A phenylalanine on a helix of the target, an IDEAL domain-containing protein from Paenibacillus, lay among aromatic side chains of the starting antibody Fv. All structures and binding effects described here came from computation rather than measurement.

Target sequence: MHRRQWLAAYEKLVLLSDEYSRRIATCKEIIEVVIGGVYRSQVNWHQETLSEIIAAILDIQYSLELKLRLIEAEKAFLARLIDRNSDNH

Starting design: VH: EVQLVESGGGLVQPGGSLRLSCAASGFIFDEFFMHWVRQAPGKGLEWVGLILTDAGSTIYDPKFQDRATISADNSKNTAYLQMNSLRAEDTAVYYCARIFVFYRDYWGQGTLVTVSS VL: DIQMTQSPSSLSASVGDRVTITCRASRDIDDYLNWYQQKPGKAPKVLIYYADSLEEGVPSRFSGSGSGTDYTLTISSLQPEDFATYYCLQKYDDVSTFGQGTKVEIK

In silico complex, binder last:
């Protein structure tokens, strides 16, 4: 009875962890693109504004990373619960 | 059967401190995390903060950030809430809980803290 | 912080009535919302998690709906044991926030 509920929850957490991982990767890639663009651009970029933008992206990335760690904690809990009760499948 | 038991409540004078414990038992050992929630008499639920004990990461509602500390002892499956500079408005039942995204919650029965002169 | 505005703050209803309670978030919370029932002197009990997933053992007269910023708890036919206070909780942000609560009273 409970095992099907746990498996369904685990599957949702796998999808959620994949989603957060992609969001974090996007933050990292955008920072790399911005830094690379500054070096390659012939336009004088306003450095204080650039720093503020990168800091805002890093704040988003940090929040997503904390959320992902909580998601991974719940995944680990459910995986153990499923494994302890695998005989019911 | 996860079980959560809060302790450490009681009468405290204004300006004093509280240190509450939340002892967890049952199947919780992979990644320990714990929320603290409080409820003033006749009022609604108020989220205080959380700890994820694998790295000791804590998150607080900003209104408690400067005077609350959540900690844990993984060897005892116990989380703690320390609050300082208590005022009458801190009178509440304090709950610990494990709140999941896609699974049932576990809540303790709560412990009453009364801040009164 | 994400603000959760719950309405109504209280309501009076009779057994058999259909009851709806709403929560509005100050921004999109992507269905990361729980509904709780609390009776006096007791800890809250989760009824619905992730906006519309019914917790095991909770009667099917309870249902959750909504998306984005607007979420609804519905009790299709109120029973005597359903007179309680109901709360929503958003779990989208790393700081979680409860709604103010809705007290459901007998008429």
């Amino acid at each position: 009875m409970h095992r099907r509920q746990w498996l369904a929850a685990y599957e949702k957490l796998v999808l959620l962890s994949d989603e957060y991982s992609r969001r974090i990767a996007t933050c990292k890639e955008i920072i790399e693109v911005v830094i690379g663009g500054v070096y390659r651009s012939q336009v004088n970029w306003h450095q204080e504004t650039l720093s503020e933008i990168i800091a805002a992206i890093l704040d988003i990335q940090y929040s997503l990373e904390l959320k992902l760690r909580l998601i991974e904690a719940e995944k680990a809990f459910l995986a153990r619960l499923i494994d302890r009760n695998s005989d019911n499948h | 059967e996860v079980q959560l038991v809060e302790s450490g409540g009681g009468l405290v004078q204004p300006g004093g401190s509280l240190r509450l414990s939340c002892a967890a038992s049952g199947f919780i050992f992979d990644e320990f995390f714990m929320h603290w929630v409080r409820q003033a008499p006749g009022k609604g639920l108020e989220w205080v903060g959380l700890i994820l004990t694998d790295a000791g990461s804590t998150i607080y509602d900003p209104k408690f950030q400067d005077r609350a500390t959540i900690s844990a002892d993984n060897s005892k499956n116990t989380a703690y809430l320390q609050m300082n500079s208590l005022r009458a408005e801190d009178t509440a039942v304090y709950y610990c809980a494990r709140i999941f995204v896609f699974y049932r919650d576990y809540w303790g029965q709560g412990t009453l803290v009364t801040v009164s002169s | 912080d994400i603000q959760m505005t719950q309405s109504p703050s209280s309501l009076s209803a009779s057994v058999g009535d259909r009851v709806t309670i709403t929560c509005r978030a100050s921004r999109d919370i992507d269905d990361y919302l729980n509904w709780y029932q609390q009776k006096p002197g007791k800890a809250p009990k989760v009824l619905i998690y992730y906006a519309d997933s019914l917790e095991e053992g909770v009667p099917s007269r309870f249902s959750g709906s909504g998306s984005g910023t607007d979420y609804t708890l519905t009790i299709s036919s109120l029973q005597p044991e359903d007179f309680a206070t109901y709360y929503c909780l958003q779990k989208y942000d790393d700081v979680s926030t409860f709604g103010q609560g809705t007290k459901v009273e007998i008429k």

Antibody residues are labelled HC (heavy chain) or LC (light chain) and numbered sequentially along each chain; unlabelled residues belong to the target. Each mutant was built from and compared with the current lead, initially the starting design.

## Mutant 1: HC I28W+Y103L

HC Ile28 in CDR-H1 had no steady target contact, while HC Tyr103 in CDR-H3 packed against Trp6, Phe77, Leu78 and Leu81. Once I28W+Y103L was introduced, the predicted interaction weakened. The complex could not be modelled reliably. Leucine may have covered that hydrophobic patch poorly, but the substitutions could not be separated.

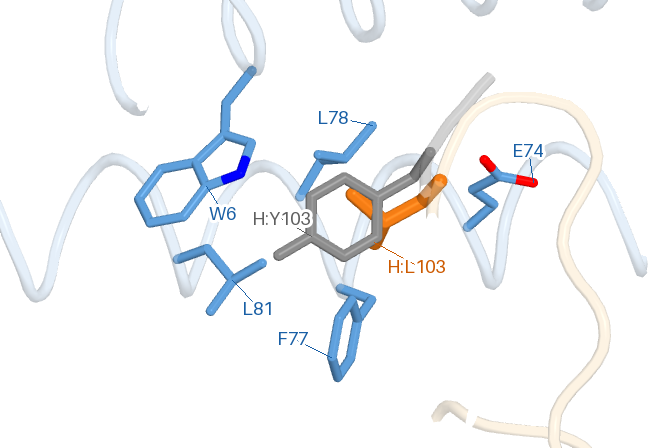
HC Y103L near Trp6, Phe77, Leu78 and Leu81, with the old side chain gray, the new one orange and target residues blue. In every panel, a dashed line is a polar contact in that particular model; only those that persist from model to model count as bonds in the text.

## Mutant 2: HC D54V+F100G

HC Asp54 in CDR-H2 formed a salt bridge with Arg69, and HC Phe100 in CDR-H3 lay against Glu74 and Phe77. The D54V+F100G variant was predicted to bind far less tightly than the current lead. Its placement was uncertain, and losing either the charge or the ring could have contributed.

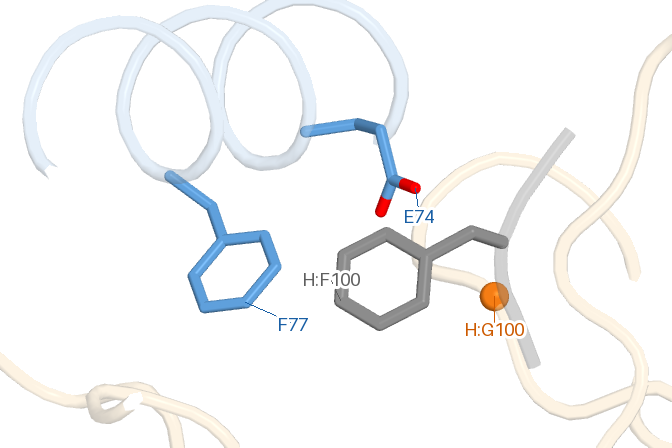
HC F100G beside Glu74 and Phe77.

## Mutant 3: HC L50V+F102L

HC Leu50 in CDR-H2 contacted Leu70. HC Phe102 in CDR-H3 covered Ala9, Lys12 and Leu13, and its backbone hydrogen-bonded to Glu74. The L50V+F102L change hurt predicted binding. No dependable binding mode emerged; both replacements were smaller, and either may have loosened the packing.

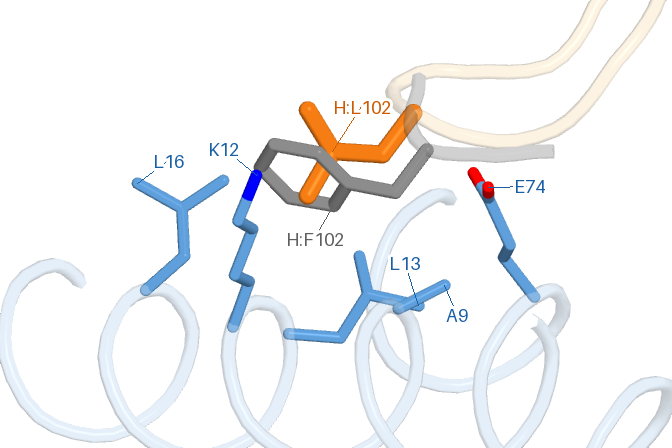
HC F102L near Ala9, Lys12, Leu13, Leu16 and Glu74.

## Mutant 4: HC F100R

Arginine replaced the ring of HC Phe100, which rested on Glu74 and Phe77. With F100R, predicted binding came out much weaker than for the current lead. The new contacts could not be established, but a potential charge partner for Glu74 was apparently no substitute for aromatic packing.

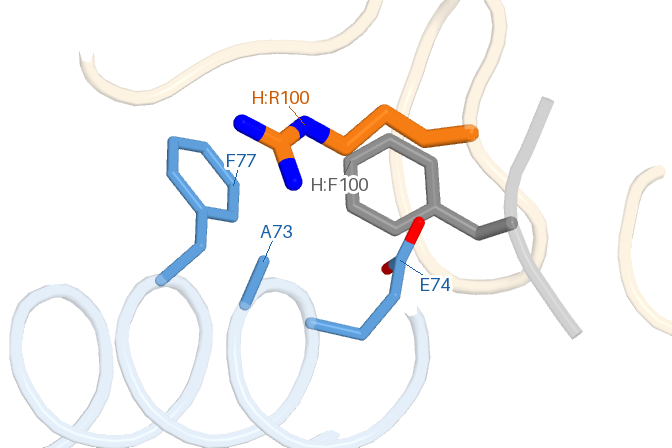
HC F100R near Ala73, Glu74 and Phe77.

## Mutant 5: HC I28D

HC Ile28, which lacked a consistent target partner, became aspartate. The predicted change in binding was negligible, and the lead was retained. HC Asp28 formed a salt bridge with Arg80, perhaps too exposed to solvent to add much.

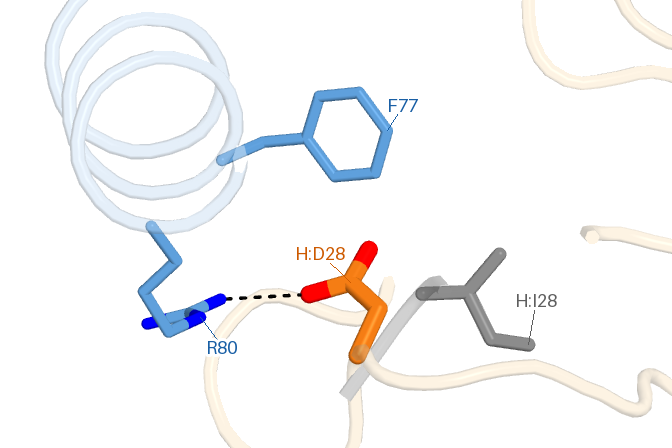
HC I28D near Phe77 and Arg80.

## Mutant 6: LC D94N

LC Asp94 in CDR-L3 only grazed Ser63 and Leu66. Once D94N was introduced, the modelled interaction strengthened, and this mutant became the current lead. LC Asn94 hydrogen-bonded to the backbone and side chain of Ser63. Unlike a carboxylate, its amide can donate to a backbone carbonyl, which plausibly explained the gain.

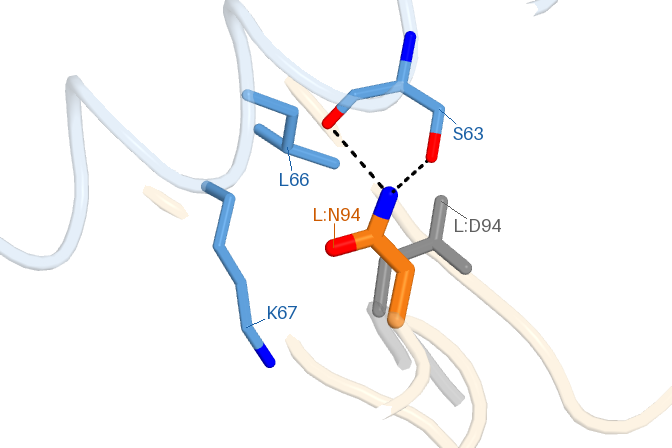
LC D94N near Ser63, Leu66 and Lys67.

## Mutant 7: HC S57V

HC Ser57 in CDR-H2 hydrogen-bonded to Arg69. The S57V variant was expected to bind about as tightly as the current lead and was not carried forward. Valine packed against Leu66 instead, possibly offsetting the lost polar contact.

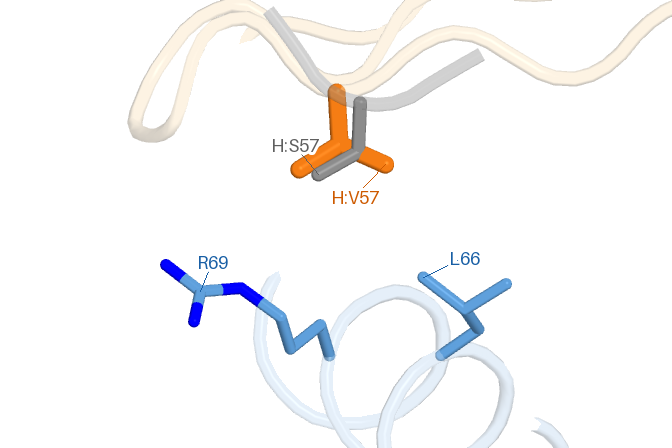
HC S57V near Leu66 and Arg69.

## Mutant 8: HC I28Q + LC N94S

In the current lead, HC Ile28 brushed Arg84 and LC Asn94 hydrogen-bonded to Ser63. The paired change was computed to hurt binding. HC Gln28 found no steady partner, LC Ser94 only skimmed Ser63, Lys67 and Leu70, and HC Asp30 lost contact with Arg80. Serine may have been too short to keep the hydrogen bonds, although its effect was not isolated.

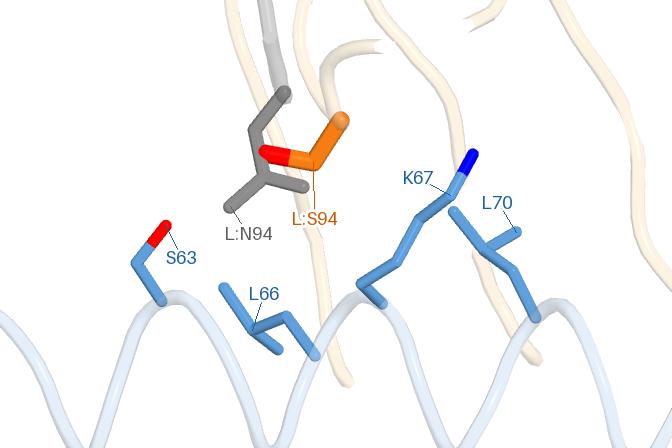
LC N94S near Ser63, Leu66, Lys67 and Leu70.

## Mutant 9: HC F33V+V101I

HC Phe33 in CDR-H1 rested on Ala73, and the backbone of HC Val101 in CDR-H3 hydrogen-bonded to Glu74. With F33V+V101I, predicted binding came out stronger, and both substitutions entered the lead. HC Val33 packed against Leu70, HC Ile101 kept the backbone bond, and HC Asp30 lost contact with Arg80. The aliphatic pair may have fitted the helix better, but neither could be credited alone.

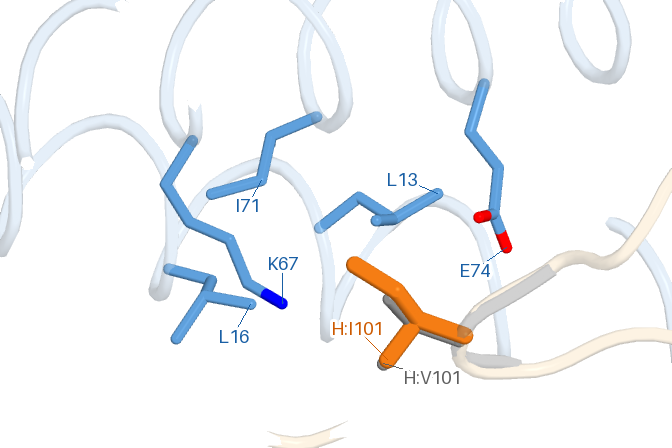
HC V101I near Leu13, Leu16, Lys67, Ile71 and Glu74.

## Mutant 10: LC Y32E

LC Tyr32 in CDR-L1 made only marginal contact with Leu16 in the current lead. The predicted change for Y32E was an increase in binding, making this the new lead. LC Glu32 formed a salt bridge with Lys67, which apparently outweighed the loss of the hydrogen bond from LC Asn94 to the Ser63 side chain.

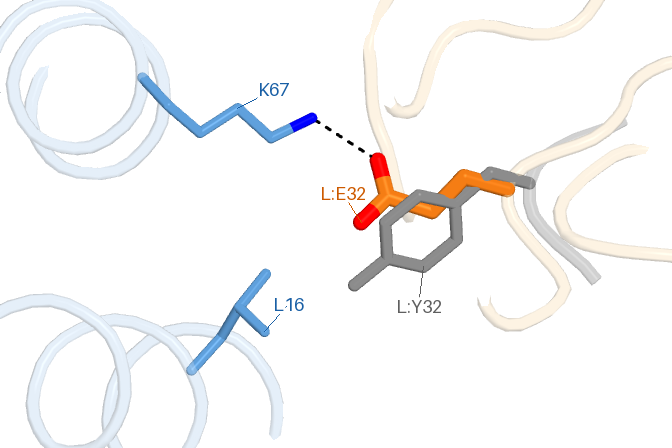
LC Y32E near Leu16 and Lys67.

## Mutant 11: HC L52Y+F100N

HC Leu52 in CDR-H2 packed against Arg69 and Leu70, and HC Phe100 against Glu74 and Phe77. Once L52Y+F100N was introduced, the predicted interaction weakened sharply. HC Tyr52 contacted Leu66 instead, and HC Asn100 retained only Glu74. Neighbouring contacts rearranged, with HC Leu50 leaving Leu70 and HC Ser57 releasing Arg69. Loss of the ring was a likely cause, though the tyrosine may have contributed.

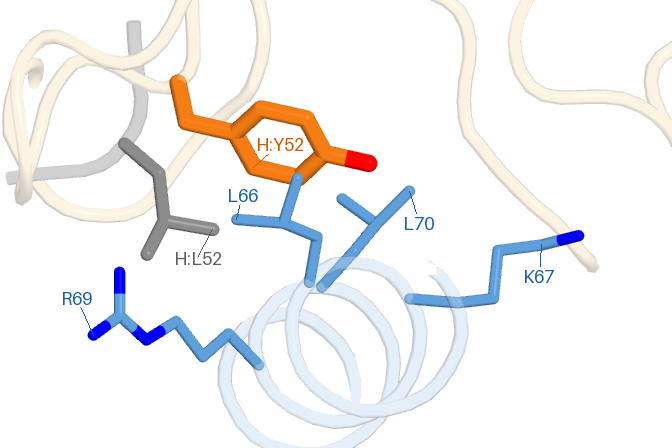
HC L52Y near Leu66, Lys67, Arg69 and Leu70.

## Mutant 12: HC Y103F

HC Tyr103 lay against Trp6, Phe77, Leu78 and Leu81. The Y103F variant was predicted to bind about as tightly as the current lead, which was kept. Phenylalanine preserved the same contacts, suggesting that the hydroxyl was dispensable on this nonpolar patch.

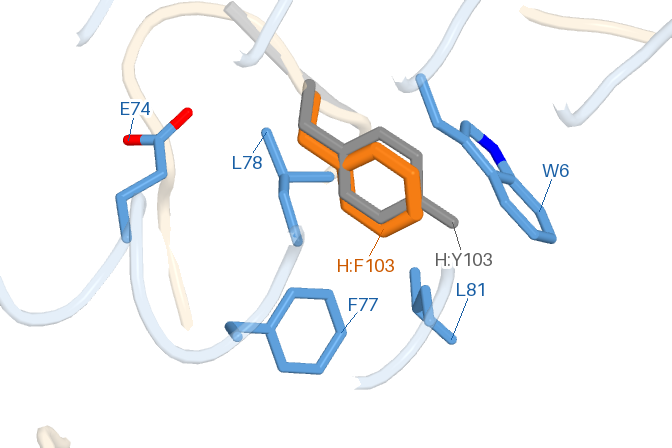
HC Y103F near Trp6, Glu74, Phe77, Leu78 and Leu81.

## Mutant 13: HC F100V

Valine, a small branched residue, replaced HC Phe100 against Glu74 and Phe77. The F100V change hurt computed binding severely. HC Val100 reached Glu74 but not Phe77, and HC Ser57 lost its bond to Arg69. HC Arg98 gained contact with Phe77, apparently without compensating for the ring.

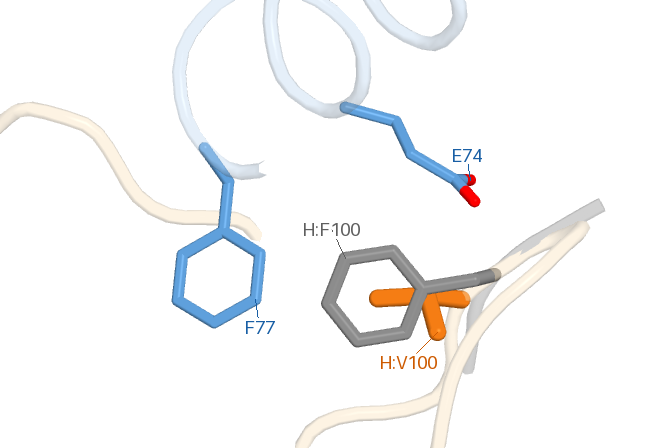
HC F100V beside Glu74 and Phe77.

## Mutant 14: HC F100L

Leucine offered a longer aliphatic replacement for HC Phe100 at Glu74 and Phe77. With F100L, predicted binding came out far weaker than for the current lead. HC Leu100 touched both residues, while HC Tyr103 lost Leu78. Hydrophobic contact alone thus seemed insufficient, pointing to a need for the ring's size and flat shape.

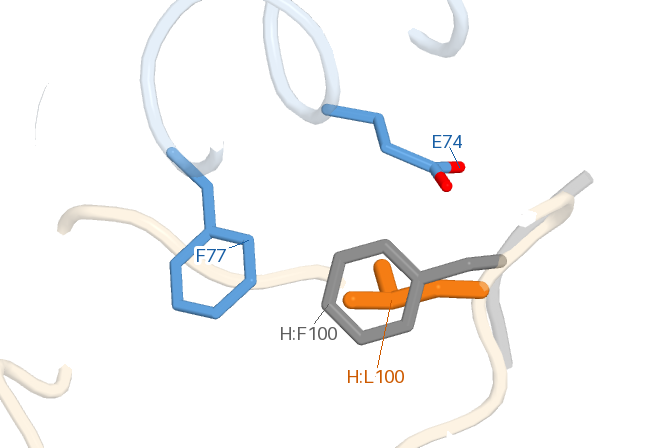
HC F100L beside Glu74 and Phe77.

## Mutant 15: LC E56S

LC Glu56 in CDR-L2 hydrogen-bonded to His2. The predicted change in binding for E56S was minimal, and the lead stood. Serine made no lasting contact, so this bond near the target's N-terminus probably contributed little.

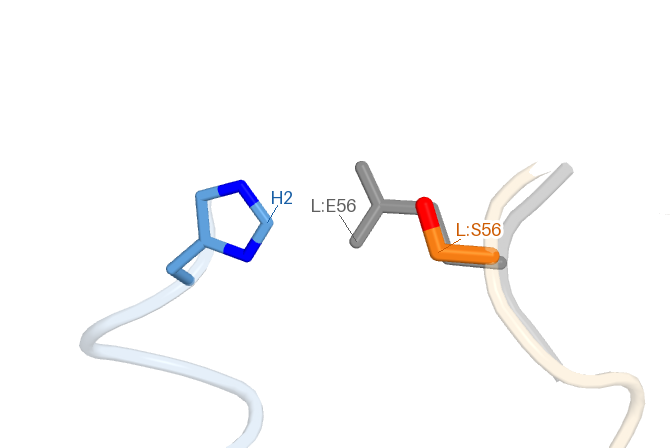
LC E56S near His2.

## Mutant 16: HC F100G

The HC Phe100 side chain, which covered Glu74 and Phe77, was removed without any accompanying substitution. Once F100G was introduced, the modelled interaction weakened greatly. Glycine scarcely reached Glu74. HC Phe32 and HC Arg98 gained contact with Phe77, and the arginine formed a salt bridge with Glu74, but these apparently could not replace the ring.

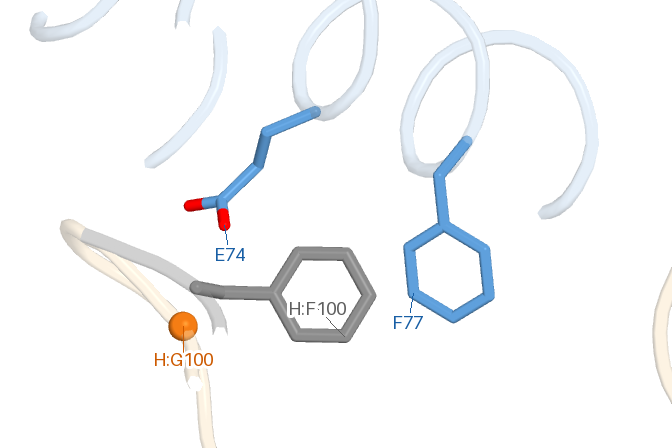
HC F100G beside Glu74 and Phe77.

## Mutant 17: HC R98T

HC Arg98, at the base of CDR-H3, lightly touched Ala73 and Glu74. The R98T variant was expected to bind about as tightly as the current lead and was not adopted. Threonine had no steady contact, while HC Val2 and HC Phe32 reached Phe77 and the HC Gly26 backbone bonded to Arg84. These shifts may have balanced a small loss.

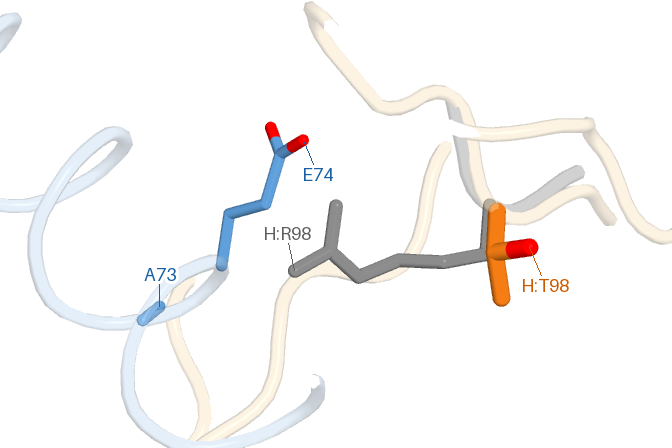
HC R98T near Ala73 and Glu74.

## Mutant 18: HC Y106L

HC Tyr106 in CDR-H3 made only slight contact with Phe77. The Y106L change hurt predicted binding. Leucine did not engage the target, HC Phe102 lost Leu16, and LC Asn94 gained Leu66. The direct contacts explained little; the tyrosine may have supported the loop's shape.

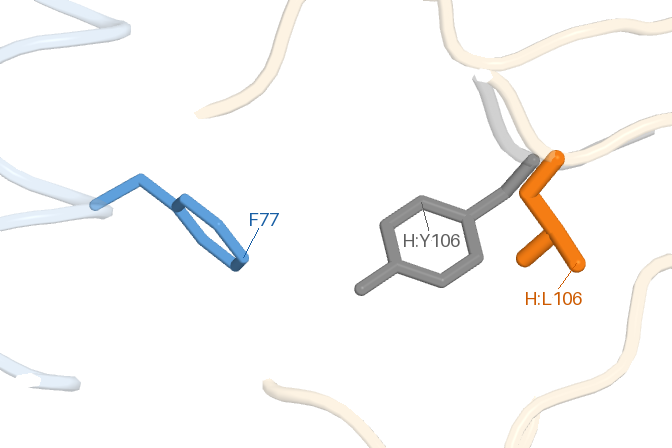
HC Y106L near Phe77.

## Final design and site preferences

Mutant 10 was the best design overall. It carried HC F33V+V101I and LC Y32E+D94N, gave a confidently modelled interface, and was predicted to bind far better than the starting design.

Final design: VH: EVQLVESGGGLVQPGGSLRLSCAASGFIFDEFVMHWVRQAPGKGLEWVGLILTDAGSTIYDPKFQDRATISADNSKNTAYLQMNSLRAEDTAVYYCARIFIFYRDYWGQGTLVTVSS VL: DIQMTQSPSSLSASVGDRVTITCRASRDIDDELNWYQQKPGKAPKVLIYYADSLEEGVPSRFSGSGSGTDYTLTISSLQPEDFATYYCLQKYDNVSTFGQGTKVEIK

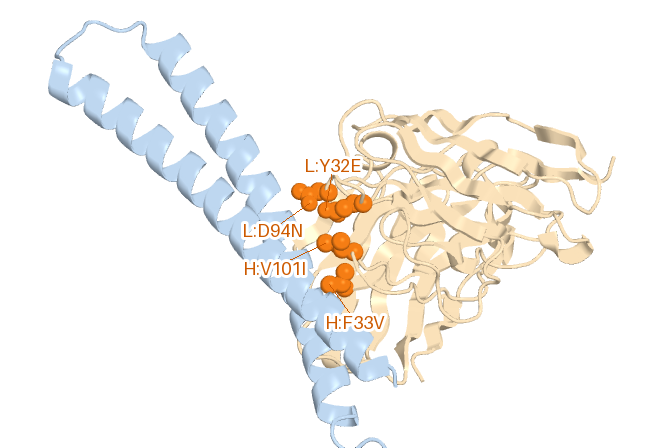
The whole final complex, with the target pale blue, the binder pale orange and side chains that differ from the start as orange spheres.

The predictions favored an aromatic CDR-H3 on the target's helical face. HC Phe100, against Glu74 and Phe77, was the clearest requirement, since every replacement tried was strongly disfavored. HC position 103 accepted tyrosine or phenylalanine against Trp6, Phe77, Leu78 and Leu81. HC Phe102 covered Ala9, Lys12, Leu13 and Leu16, although it was never varied alone, and backbone hydrogen bonds from HC positions 101 and 102 held Glu74.

Around this core, the predictions favored an acidic LC residue 32 facing Lys67, an amide at LC position 94 for the Ser63 backbone, and the HC Val33 and Ile101 pair, with valine joining HC Leu50 and Leu52 on Leu70. An added salt bridge to Arg80 brought no computed gain, and the hydrogen bonds to Arg69 and His2 appeared replaceable or dispensable. The models argued chiefly against exchanging the CDR-H3 rings for smaller, aliphatic or charged side chains, even at HC Tyr106, which scarcely met the target.